Scientist: The target is a polymerase nucleotidyl transferase domain-containing protein from Bacteroidota.

Target sequence: MSRQEVEHIILNFLKSYNMKRIGIFGSYARNENNQDSDIDILVKFKNTPSLLQLIKIENELSEKLGFKVDLITEGSLKNKRIKEQIKNDLKIIYYA

Starting minibinder: SEFFNVSDAGFEEVREITFADPAKIDKAIEMMEGVFTQMYDRMSPQDINLYHNNMGKMLALQAEIRAAQ

Here is the predicted structure of the unmutated complex.
């Protein structure tokens, strides 16, 4: 599956959830991933879903992609150092 | 706050997912703590109680998953 196809699946799946921003980061964004790597996705919803809904969204997206997805919301990040590390890798694929 | 809301049916789905992938319970707990830390100043006493009750359920699930490994 091409990276363009992966990004398309992510966008099509998440568009129904009223997104503000979607980005990919980590090893996948750096082209350093292997077949055991997660796809790290940073999201901002206009209307934040519940934690249970986020777990379900993550699991369903993983099933559609055939890869493990690590879905992280901007609102759950408390550590400034981790935020800066993410910013260094972040590839924005959707901005409302 | 809806973020911390855990229905019985929703909790059962989380249980199934996190037993299949144990790292997900640890992540879920971290996310709850992160959101709580950032929202605390804006939360009602009722929202704070909801957080603690539902965190208790998540911690119990985490212990159950770890015992099964």
């Amino acid at each position: 599956m091409s990276r363009q196809e992966v990004e398309h699946i992510i966008l099509n799946f998440l568009k129904s959830y009223n997104m503000k921003r979607i980005g990919i980061f980590g090893s996948y964004a750096r082209n350093e991933n292997n077949q055991d790597s997660d796809i790290d996705i940073l999201v901002k919803f206009k209307n934040t879903p519940s934690l249970l809904q986020l777990i379900k969204i993550e699991n369903e997206l993983s099933e559609k992609l055939g890869f493990k997805v690590d879905l992280i919301t901007e609102g759950s990040l408390k550590n400034k150092r981790i935020k800066e590390q993410i910013k260094n890798d972040l590839k924005i694929i959707y901005y409302a | 706050s809806e973020f911390f809301n855990v229905s019985d049916a929703g909790f059962e789905e989380v249980r199934e997912i996190t037993f299949a992938d144990p790292a997900k319970i640890d992540k879920a707990i971290e996310m709850m703590e992160g959101v709580f830390t950032q929202m605390y100043d804006r939360m009602s006493p009722q929202d704070i109680n909801l957080y603690h009750n539902n965190m208790g359920k998540m911690l119990a699930l985490q212990a159950e998953i770890r015992a099964a490994q």

All structures here, and all verdicts on binding, are computed rather than measured.

The first round changes the binder's valine 35 to glutamate. Val35, in helix 2, rests against the target's Ser76. Would this variant lose its grip?

Colleague: No, its predicted grip tightens, and it becomes the current lead. Glu35 lies against the target's Gly75 and Ser76, hydrogen-bonding to Thr73 and the Ser76 backbone. Those bonds, impossible for valine's side chain, probably explain the gain.

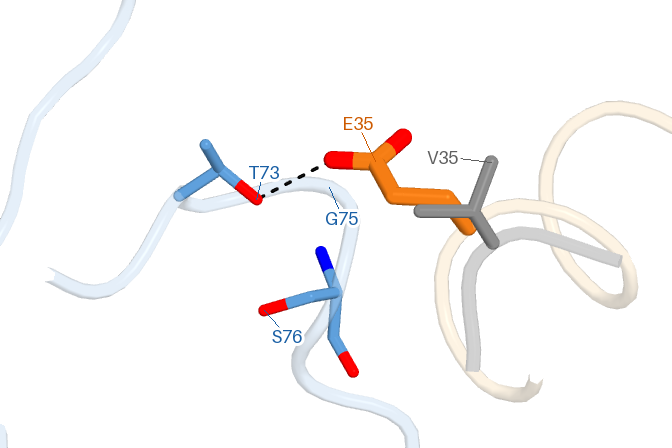
Valine 35 to glutamate, with the old side chain gray, the new one orange, and the target's Thr73, Gly75 and Ser76 blue. Dashes in these pictures mark polar contacts in a single prediction; the discussion ignores those that don't recur across predictions.

Scientist: Is changing that hydrogen-bonding glutamate 35 to phenylalanine worth a synthesis, if I want tighter binding?

Colleague: No, it is predicted to bind worse. Phe35 touches the target's Thr48, Thr73, Gly75 and Ser76 but makes neither hydrogen bond, suggesting that polar pairing matters more than bulk here.

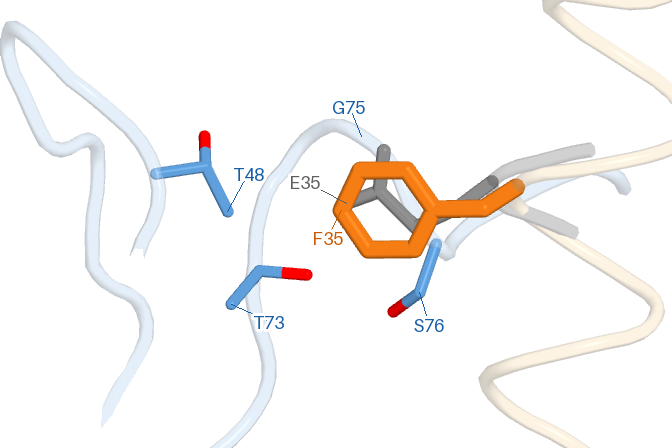
Glutamate 35 to phenylalanine, beside the target's Thr48, Thr73, Gly75 and Ser76.

Scientist: The binder's Lys27, in helix 2, forms salt bridges with the target's Glu58 and Asp70 and bonds to its Leu71 backbone. Would lysine 27 to glutamine, together with glutamate 35 to proline, help or hurt?

Colleague: Hurt badly, by prediction, and no reliable bound arrangement emerges. Glutamine lacks the charge, while proline removes hydrogen bonds and may distort the helix. Either could be responsible.

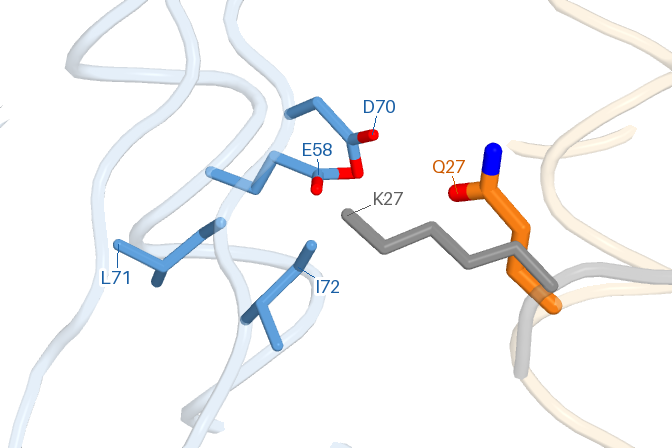
Lysine 27 to glutamine, with the target's Glu58, Asp70, Leu71 and Ile72.

Scientist: The binder's Gly34, also in helix 2, only grazes the target's Gly75, Ser76 and Lys78. Does glycine 34 to glutamine leave binding intact?

Colleague: No, it impairs modelled binding. Gln34 presses against the target's Ser76 and Lys78, but the binder's Glu35 loses its bond to the target's Thr73. The added side chain may crowd this patch.

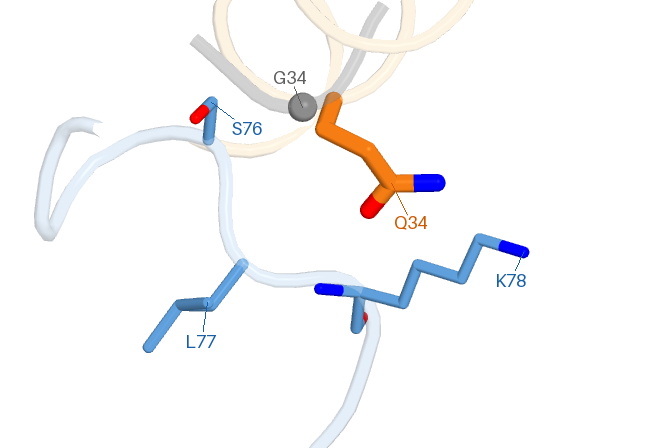
Glycine 34 to glutamine, near the target's Ser76, Leu77 and Lys78.

Scientist: The binder's loop residue Asp21 pairs with the target's Lys68, and its helix 2 residue Lys24 with the target's Glu58. True or false: aspartate 21 to serine plus lysine 24 to glutamate makes a weaker binder.

Colleague: True, it is predicted to be far weaker, with no dependable placement on the target. Both salt bridges are presumably lost, and Glu24 may repel the target's Glu58, but the effects can't be separated.

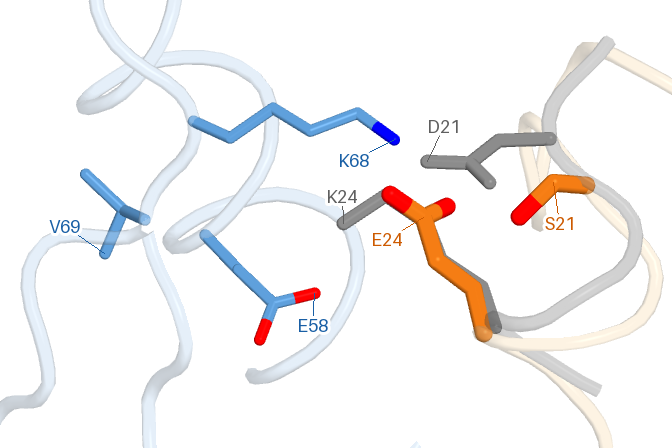
Lysine 24 to glutamate and aspartate 21 to serine, overlaid on the earlier design's pose, with the target's Glu58, Lys68 and Val69.

Scientist: In binder helix 1, Val14 sits against the target's Leu52 and Ile55. Is valine 14 to tyrosine a gain-of-affinity edit?

Colleague: No, computed affinity falls. Tyr14 touches the same pair, so its contacts don't explain why. Perhaps a large ring with a polar tip suits this greasy patch poorly.

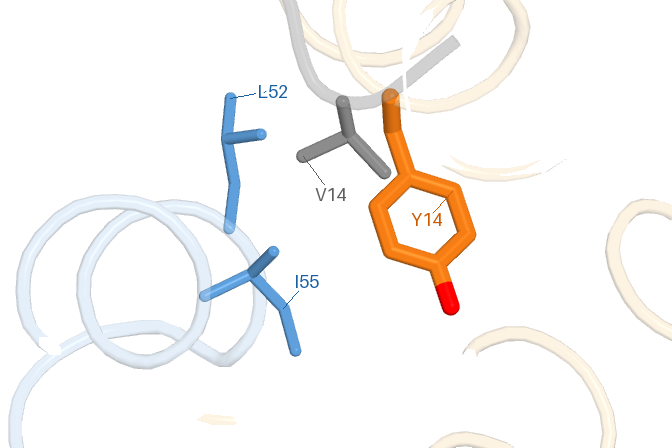
Valine 14 to tyrosine, with the target's Leu52 and Ile55.

Scientist: This round combines valine 6 to tyrosine with glycine 34 to arginine. The binder's loop residue Val6 touches the target's Leu52, while the glycine skims the Ser76 patch. Would the grip loosen?

Colleague: Yes, the predicted grip loosens greatly, and the binder's position becomes uncertain. Crowding at 34 would fit the glutamine result, though the tyrosine could also contribute.

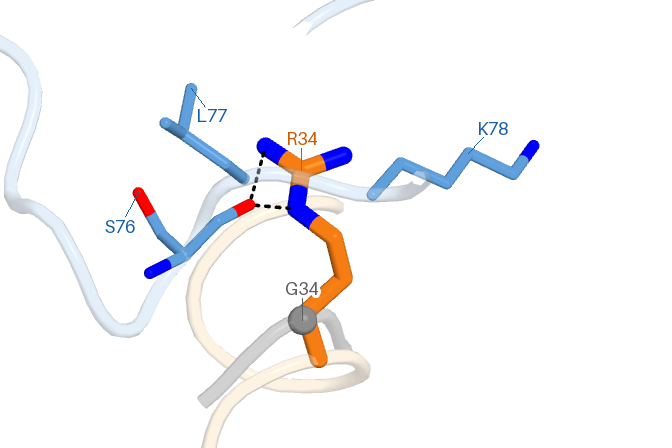
Glycine 34 to arginine, near the target's Ser76, Leu77 and Lys78.

Scientist: In the binder's opening loop, Glu2 touches the target's Pro49. Its neighbour Phe3 contacts the target's Thr48, Leu51 and Leu54, with a backbone-to-backbone hydrogen bond to Leu51. Is glutamate 2 to glutamine plus phenylalanine 3 to methionine worth making for tighter binding?

Colleague: Probably not; predicted binding looks unchanged, so the current lead stays. Gln2 meets the target's Ser50. Met3 keeps the backbone bond and both leucine contacts, so another sizeable hydrophobic side chain seems acceptable.

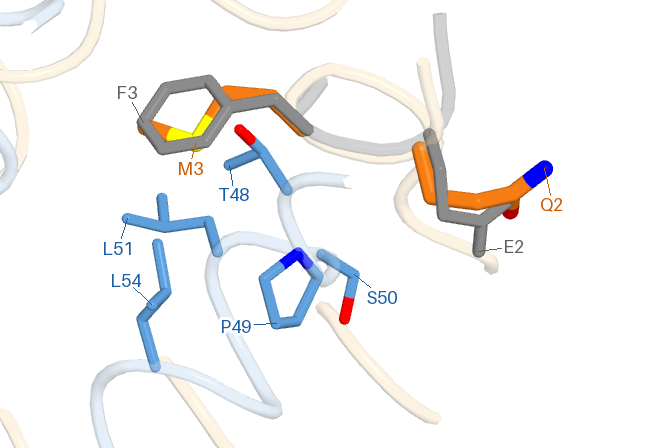
Phenylalanine 3 to methionine and glutamate 2 to glutamine, with the target's Thr48, Pro49, Ser50, Leu51 and Leu54.

Scientist: Gln38, in binder helix 2, touches the target's Gly75 and bonds to its Leu77 backbone. Would glutamine 38 to histidine help or hurt?

Colleague: Help, according to the prediction, and His38 joins Glu35 in the current lead. It stays against the target's Gly75 but loses the hydrogen bond, so the contacts leave the gain unexplained.

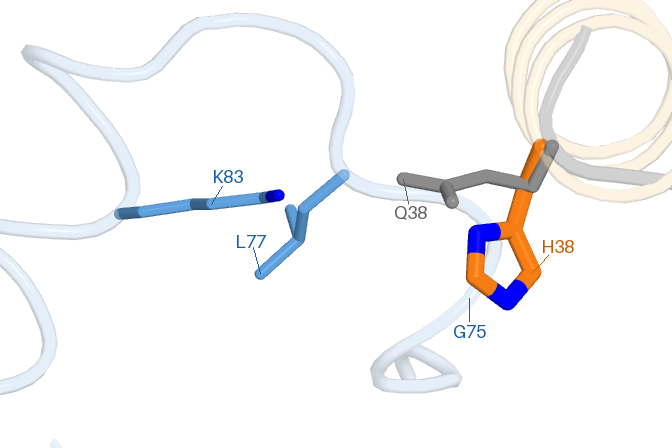
Glutamine 38 to histidine, with the target's Gly75, Leu77 and Lys83.

Scientist: Next door, the binder's Thr37 leans on the target's Lys78. Does threonine 37 to aspartate leave binding intact?

Colleague: Yes, modelled binding is essentially untouched, and the edit isn't kept. Despite its opposite charge, Asp37 hardly reaches that lysine.

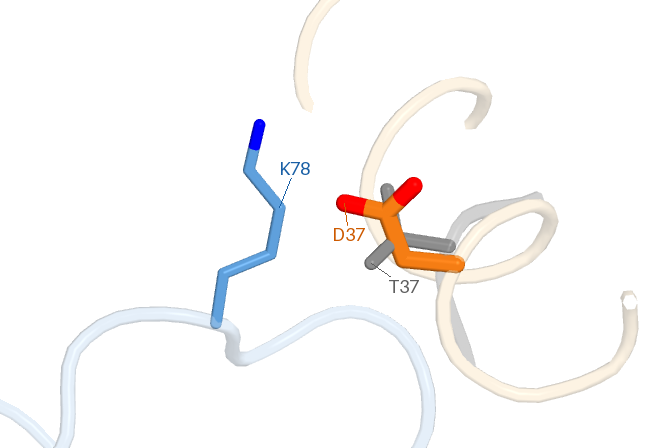
Threonine 37 to aspartate, beside the target's Lys78.

Scientist: Back to the binder's Val14, against the target's Leu52 and Ile55. True or false: valine 14 to leucine weakens binding.

Colleague: False, predicted binding strengthens, and Leu14 enters the current lead. It only brushes those two residues, so direct packing doesn't explain it. Leucine favors helices more than valine or tyrosine does, and may settle the binder differently: its Glu13 and Met31 gain contacts with the target's Leu52 and Thr73, respectively, though other contacts disappear.

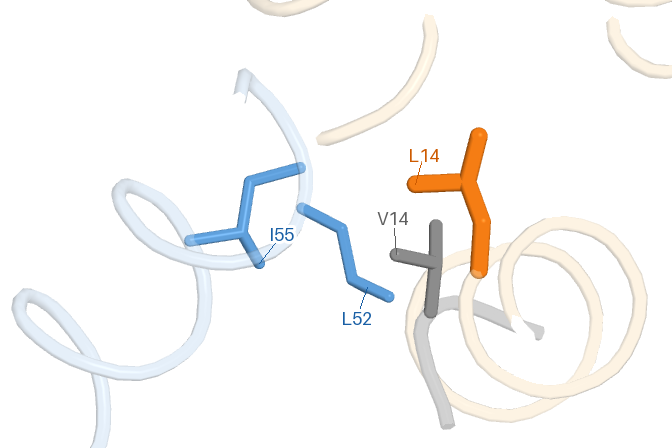
Valine 14 to leucine, with the target's Leu52 and Ile55.

Scientist: The binder's Thr37 now scarcely meets the target's Lys78. In this setting, does threonine 37 to aspartate gain affinity?

Colleague: No, computed affinity is about the same, so threonine stays. Asp37 forms a salt bridge with that lysine, but the binder's Glu33 loses its own. One bridge apparently just replaces another.

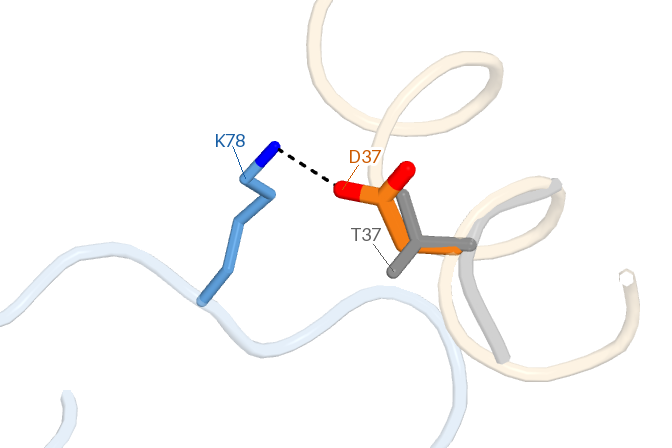
Threonine 37 to aspartate, with the target's Lys78.

Scientist: Ala28, in binder helix 2, touches the target's Leu51. Would alanine 28 to valine cost any grip?

Colleague: No, the expected grip stays about the same, and alanine is retained. Val28 reaches the target's Ile55 as well as Leu51, but the binder's Met58 loses contact with that leucine, possibly an even trade.

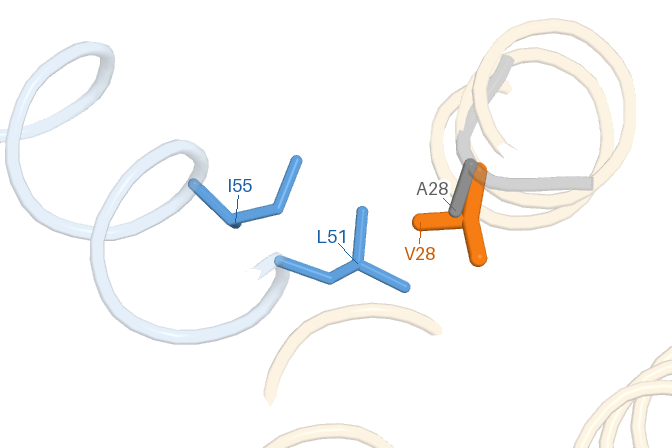
Alanine 28 to valine, with the target's Leu51 and Ile55.

Scientist: The binder's Phe3 still lies against the target's Thr48, Leu51 and Leu54. Is phenylalanine 3 to serine worth synthesizing?

Colleague: No, it is predicted to bind far worse. Ser3 makes only glancing contact with the target from Thr48 to Leu51, and the backbone bond goes. Since methionine keeps that bond, hydrophobic bulk probably holds this loop in place.

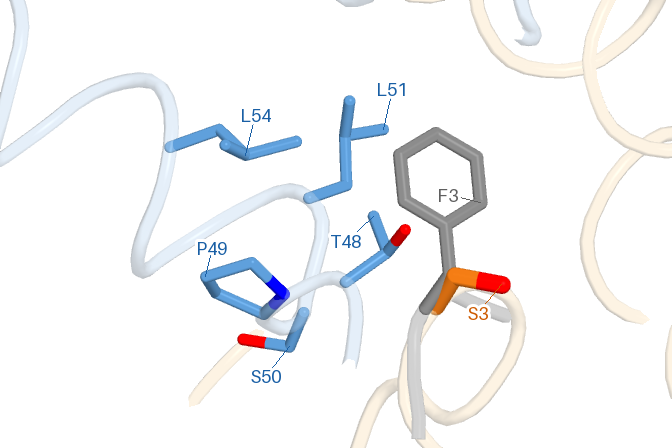
Phenylalanine 3 to serine, with the target's Thr48, Pro49, Ser50, Leu51 and Leu54.

Scientist: The binder's Lys24 now bonds with the target's Glu58 and Asn59, and its Glu35 with the target's Thr73 and Ser76. Would lysine 24 to leucine plus glutamate 35 to serine help or hurt?

Colleague: Hurt, with a large predicted loss. Leu24 just grazes the target's Ile55 and Glu58, and Ser35 the target's Gly75 and Ser76. Leucine has no charge and serine is probably too short, but neither can be blamed alone.

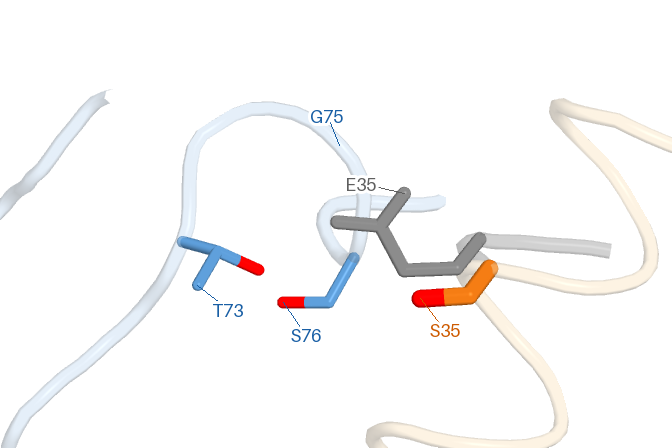
Glutamate 35 to serine, with the target's Thr73, Gly75 and Ser76.

Scientist: The binder's Thr18, in helix 1, and Asn54, in helix 3, have no consistent contact with the target. Does threonine 18 to phenylalanine plus asparagine 54 to leucine leave binding intact?

Colleague: Yes, and predicted binding improves, so both are kept. Phe18 settles against the target's Ile55, while the binder's Leu54 lightly brushes the target's Leu51. Together they may extend the hydrophobic interface, though their separate shares are unknown.

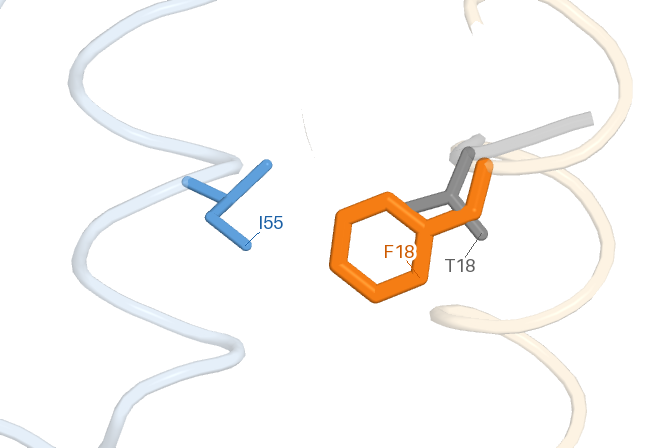
Threonine 18 to phenylalanine, beside the target's Ile55.

Scientist: Which design ranks best overall?

Colleague: The one carrying Leu14, Phe18, Glu35, His38 and Leu54. It is predicted to bind far better than the start, with a confidently modelled interface.

Its sequence: SEFFNVSDAGFEELREIFFADPAKIDKAIEMMEGEFTHMYDRMSPQDINLYHNLMGKMLALQAEIRAAQ

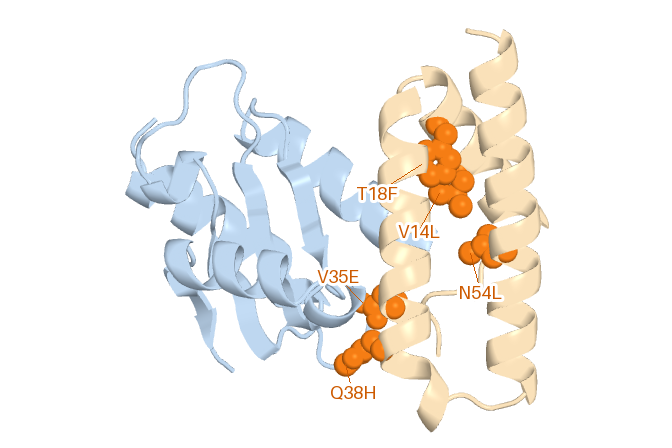
The whole final complex, with the target pale blue, the binder pale orange, and side chains that differ from the start as orange spheres.

Scientist: What does this target want from a binder?

Colleague: The predictions favor hydrophobic cover for the target's helical Leu51, Leu52, Leu54 and Ile55. The binder supplies it through a sizeable nonpolar residue at 3, leucine at 14, and Ile17, Phe18, Ala28, Met31, Met32 and Met58.

Around that patch, they favor complementary polar groups. The binder's Lys24 and Lys27 meet the target's acidic Glu58 and Asp70 region, while its Glu13 and Glu33 pair with the target's Lys56 and Lys78. Glutamate at binder position 35 bonds to the target's Thr73 and Ser76, with histidine preferred to glutamine at binder position 38.

In the binder, they argue against serine at 3, tyrosine at 14, phenylalanine at 35 and long side chains at 34. Paired edits that remove Lys24 or Lys27 also fare badly. An added contact, as with Val28 or Asp37, may bring no predicted gain when another is lost.